User: A tryptophan in a loop, next to a set of strands, marks this site on a phage protein from Enterobacterales. The binder is a 126-residue nanobody.

Target sequence: MATNYLQDGGTIDFTNTGKESLKAGAVVMVGDLAGVAHDDILPGMTGVLHTRGVFILPKAAEGVKQGQWLYFGGGTLSGKAEGNQKAGIAWSSAEAADAQVAVRLAE

Starting nanobody: EVQLVESGGGLVQPGGSLRLSCAASGRISSINFMAWYRQAPGKGRELVAGITINGFKIYADSVKGRFTISRDNAKNTLYLQMNSLRPEDTAVYYCAAQDSRNTGVIKVDAGFMDYWGQGTLVTVSS

How do they meet?

Reply: Every structure and outcome here is computed, and no binding has been measured. Numbering runs sequentially along each chain, without an antibody scheme.

In the binder's CDR3, Ile106 and Val108 pair backbone to backbone with target Ile56 and Val54. CDR1 and CDR2 also reach target Ile56, while framework Leu47 rests against the tryptophan, Trp91. Each candidate is compared with the reference, the best design so far.

User: What does K107D in CDR3 do?

Reply: It underperforms badly in silico. Binder Lys107 lies against target Phe55 and hydrogen-bonds to the backbone of Arg52, whereas the aspartate candidate has no reliable pose. A short, negatively charged side chain may be unwelcome beside an aromatic ring and backbone carbonyls.

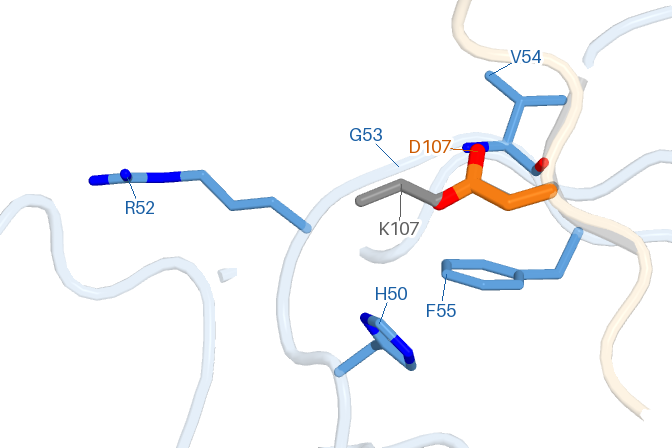
K107D, with the old side chain in gray, the new one in orange, and target His50, Arg52, Gly53, Val54 and Phe55 in blue. Throughout, dashed lines are the polar contacts of just the one model drawn; the text goes by what most predictions agree on, which may be fewer bonds.

User: And I58Y in CDR2?

Reply: This candidate underperforms in silico. Binder Ile58 contacts target Ala102, and with tyrosine the docking becomes uncertain. The ring may need more room than is available.

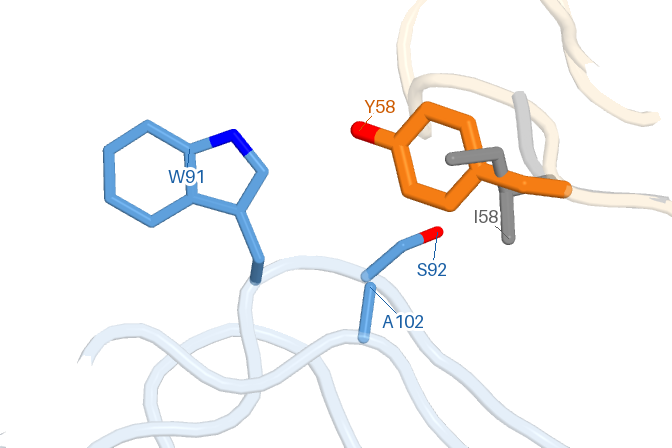
I58Y with target Trp91, Ser92 and Ala102.

User: How does F33Y in CDR1 fare?

Reply: It underperforms in silico by a wide margin. Binder Phe33 rests on target Ile56, and no dependable complex is predicted with tyrosine. The only addition is a hydroxyl, which may crowd this nonpolar contact or lack a partner there.

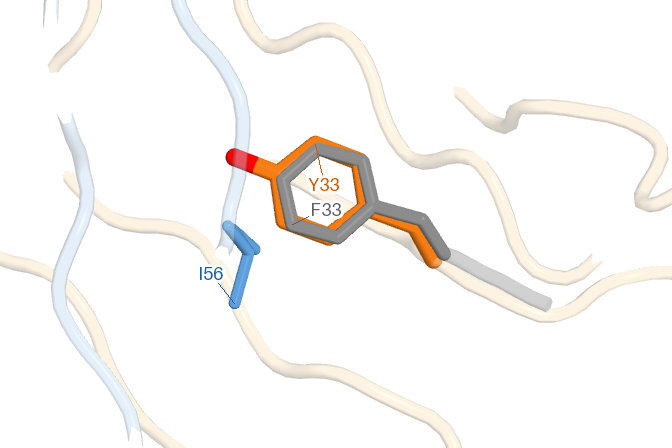
F33Y beside target Ile56.

User: What about N102G in CDR3?

Reply: It comes out level with the reference and is not kept. Binder Asn102 only grazes target His38, and glycine makes no stable contact. Binder Val105 also loses touch with target Gly25. The asparagine side chain seems to contribute little.

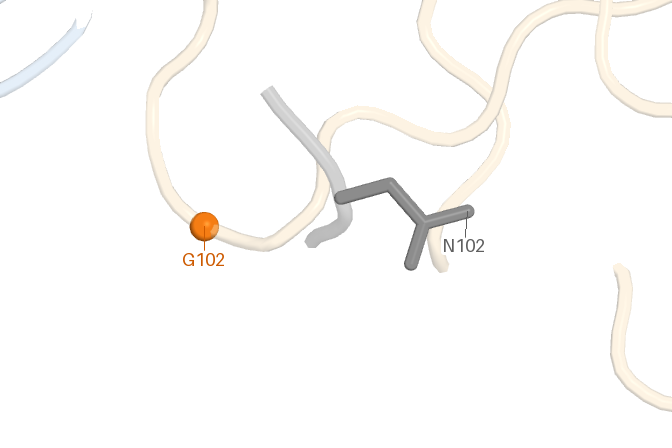
N102G, with the old binder laid onto the new pose and no target residue near enough to draw.

User: What happens with F56I in CDR2?

Reply: In silico, it underperforms severely. Binder Phe56 spans target Ile56, Asp98, Gln100 and Val101, while the isoleucine candidate cannot be placed with confidence. A smaller, branched side chain probably cannot cover the same surface as the flat ring.

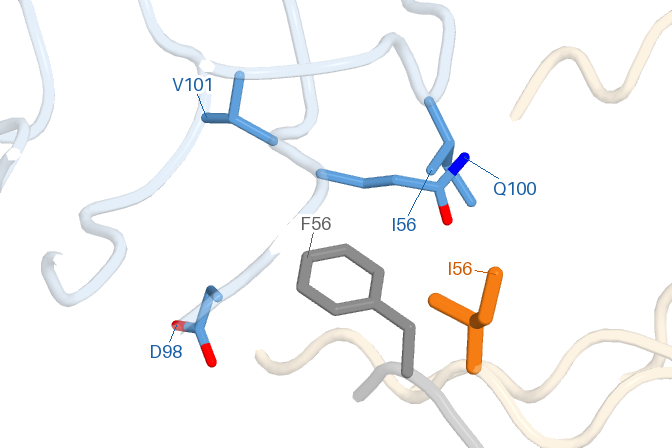
F56I with target Ile56, Asp98, Gln100 and Val101.

User: And F33L, back in CDR1?

Reply: This replacement greatly underperforms in silico. The ring that meets target Ile56 is gone, and no trustworthy pose remains. Leucine is also nonpolar, so hydrophobicity alone appears insufficient.

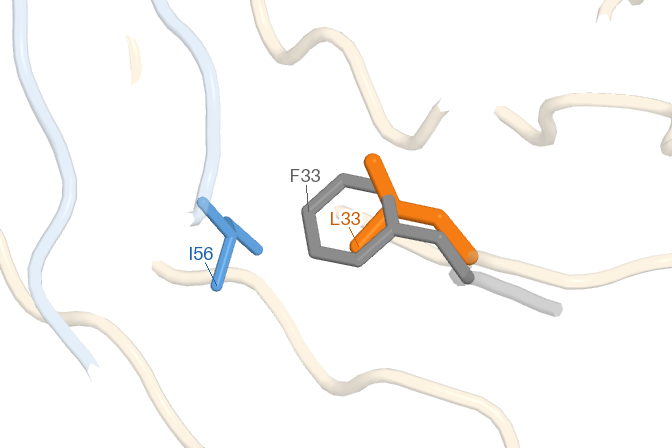
F33L beside target Ile56.

User: What does V108W in CDR3 give?

Reply: It underperforms heavily in silico. Besides its backbone pairing, binder Val108 nestles against target Val54 and Ile56. Tryptophan leaves the pose unresolved, perhaps because its bulk forces the paired backbones apart.

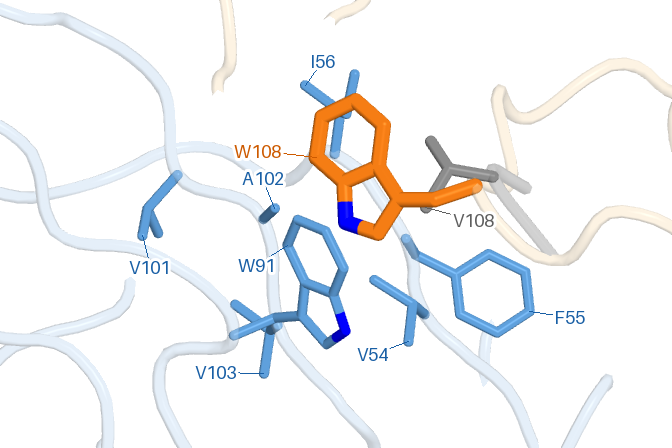
V108W laid onto the earlier design's pose, with target residues including Val54, Ile56 and Trp91.

User: How about F33W?

Reply: It falls far below the reference in silico. No reliable arrangement replaces the contact between binder Phe33 and target Ile56. Taken with tyrosine and leucine, this suggests that the position needs phenylalanine's particular size, shape and lack of polarity.

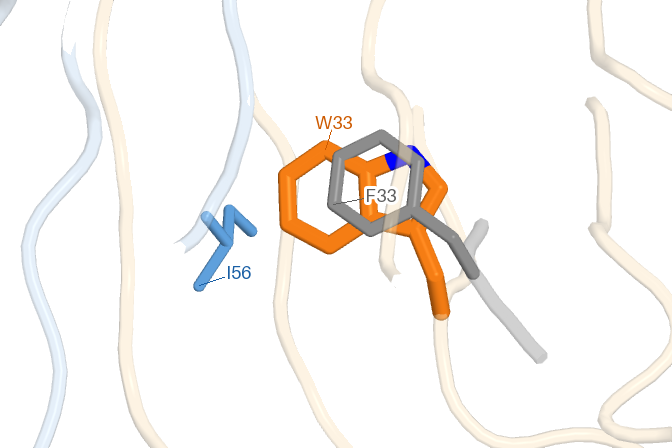
F33W beside target Ile56.

User: And Y59L in CDR2?

Reply: The outcome is essentially unchanged, so the starting design remains the reference. Tyrosine and leucine both merely brush target Trp91 and Ser92, which may be why this ring is dispensable.

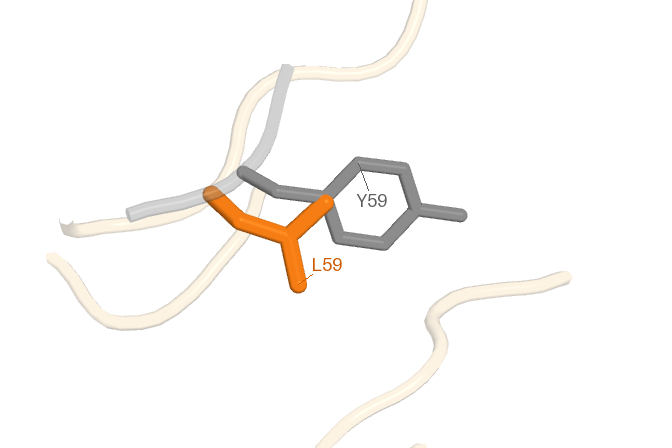
Y59L, with no target residue close enough to be shown.

User: What does V108I in CDR3 do?

Reply: It outperforms in silico and becomes the reference. Binder Ile108 keeps the backbone hydrogen bond to target Val54 and the contacts with Val54 and Ile56, and now reaches Trp91 too. Isoleucine retains valine's strand-friendly branching and adds one carbon, plausibly filling a gap too small for tryptophan.

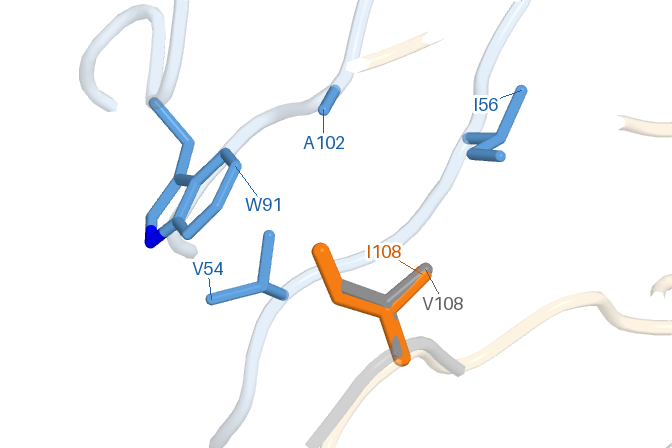
V108I with target Val54, Ile56, Trp91 and Ala102.

User: What about D109L, next door?

Reply: That candidate sharply underperforms in silico. Binder Asp109 sits against target Gly53 and hydrogen-bonds to the backbone of Val54. Leucine gives no convincing pose, possibly because its side chain, though similar in size, cannot accept that bond.

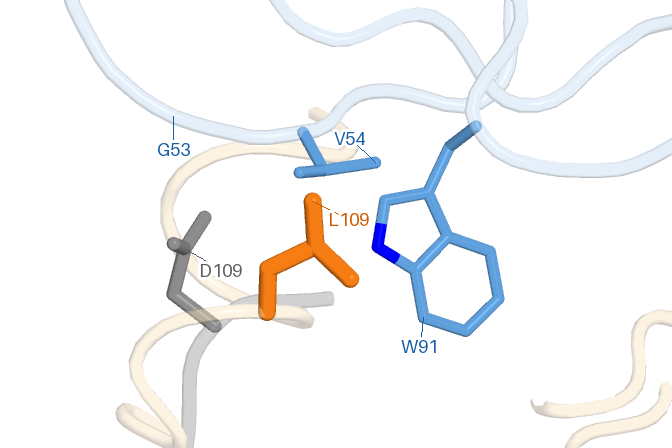
D109L laid onto the earlier design's pose, with target Gly53, Val54 and Trp91.

User: How does I58V in CDR2 fare?

Reply: It outperforms the reference in silico and is carried forward with V108I. In the V108I design, binder Ile58 only skims target Ile56, Ser92 and Ala102. Valine settles against target Trp91, and framework Lys64 regains a hydrogen bond to the backbone of target Ser93 that the starting design has. A smaller side chain may let this face sit better, which also fits the tyrosine result.

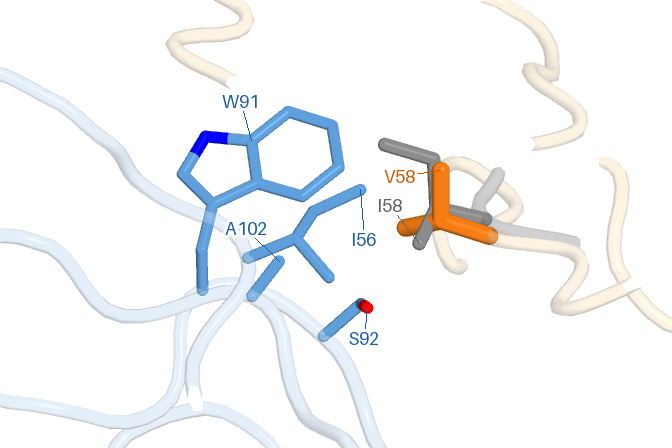
I58V with target Ile56, Trp91, Ser92 and Ala102.

User: And K107S in CDR3?

Reply: In silico it outperforms by a large margin, and it joins the reference. Binder Ser107 still contacts target Phe55, but hydrogen-bonds to the backbone of Val54 instead of Arg52. Binder Phe112 gains contact with target Phe55, while the bond from binder Lys64 to target Ser93 disappears. Given the aspartate result, shortening alone is an unlikely explanation, and a neutral side chain may suit this spot better than either charge.

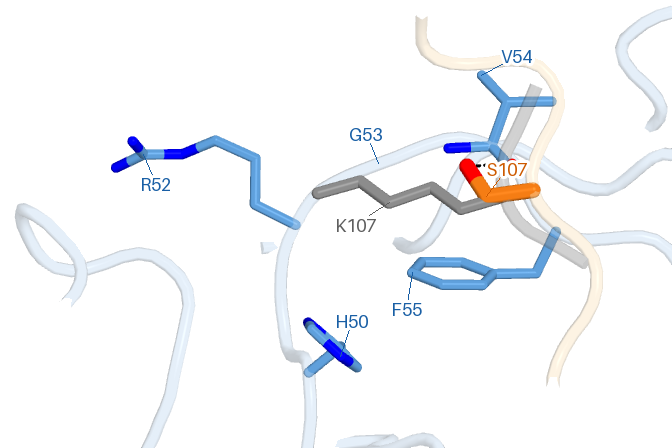
K107S with target His50, Arg52, Gly53, Val54 and Phe55.

User: What comes of G104P in CDR3?

Reply: It roughly ties with the reference and is not adopted. Binder Gly104 has only fleeting contact with target Ala24 and His38. Proline leans on His38 and Asp39, but binder Val105 loses target Val36, so gain and loss may cancel.

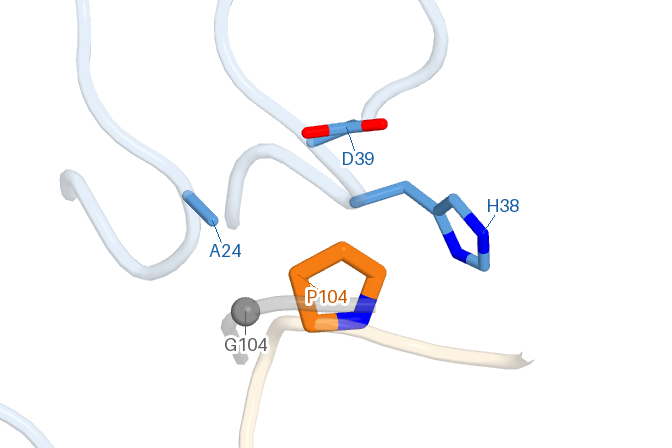
G104P with target Ala24, His38 and Asp39.

User: What about F112I, further along CDR3?

Reply: It strongly underperforms in silico. Binder Phe112 lies against target His50 and Phe55, and isoleucine hardly reaches either. Those two rings seem to need a broad aromatic partner.

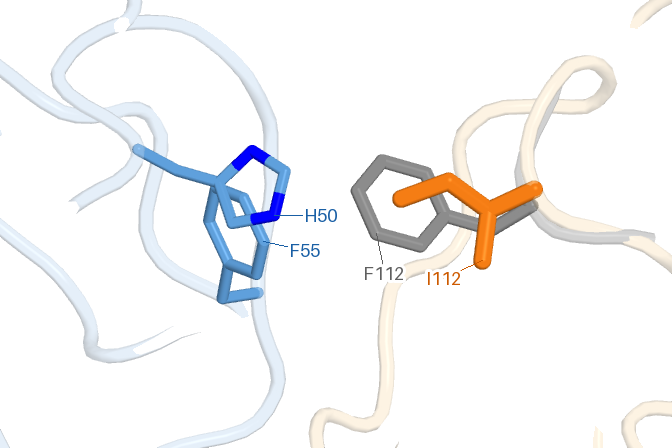
F112I with target His50 and Phe55.

User: And S107I?

Reply: The two are about even in silico, so serine stays. Isoleucine gives up the hydrogen bond to target Val54, keeps Phe55 and adds His50. Elsewhere, binder Lys64 bonds to the backbone of target Ser93, the backbone of binder Asn102 bonds to target His38, and binder Phe112 loses target Phe55. Serine's bond therefore looks replaceable, and what the two favored residues share is a lack of charge.

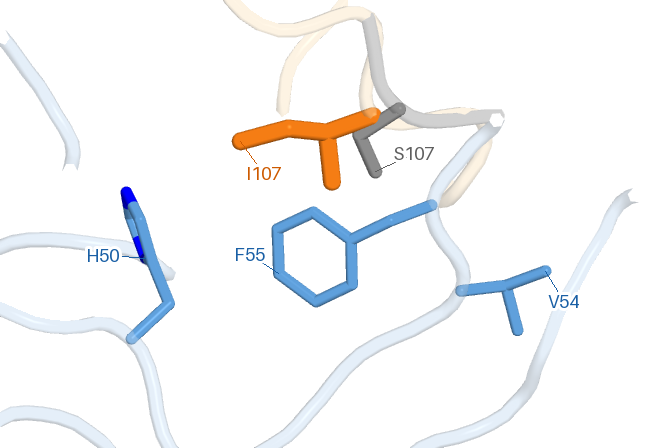
S107I with target His50, Val54 and Phe55.

User: Which design is best overall?

Reply: The one carrying I58V, K107S and V108I. It far outperforms the starting nanobody in silico, and its interface is predicted with confidence.

Final sequence: EVQLVESGGGLVQPGGSLRLSCAASGRISSINFMAWYRQAPGKGRELVAGITINGFKVYADSVKGRFTISRDNAKNTLYLQMNSLRPEDTAVYYCAAQDSRNTGVISIDAGFMDYWGQGTLVTVSS

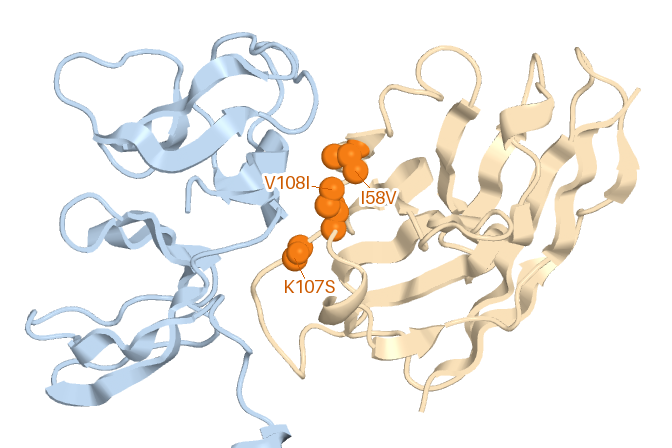
The final complex, with the target in pale blue, the binder in pale orange, and the side chains from I58V, K107S and V108I as orange spheres.

User: What does this target want from a binder?

Reply: The predictions favor a CDR3 that runs along the target strand from Val54 to Ile56, held by backbone bonds from binder Ile106 and Ile108. At binder position 107 they favor a neutral residue, serine or isoleucine. Position 108 does best with isoleucine, which reaches target Trp91, and 109 with aspartate, which bonds to the target backbone.

Around that strand, they favor keeping the binder's phenylalanines: Phe33 and Phe56 on target Ile56, and Phe112 on target His50 and Phe55. Binder position 58 prefers a small valine, while the replacements tried at 59, 102 and 104 make little difference.

For predicted binding, avoid charge at 107, especially aspartate, bulky rings at 58 and 108, a nonpolar leucine at 109, and replacing those phenylalanines, even with another aromatic residue at 33.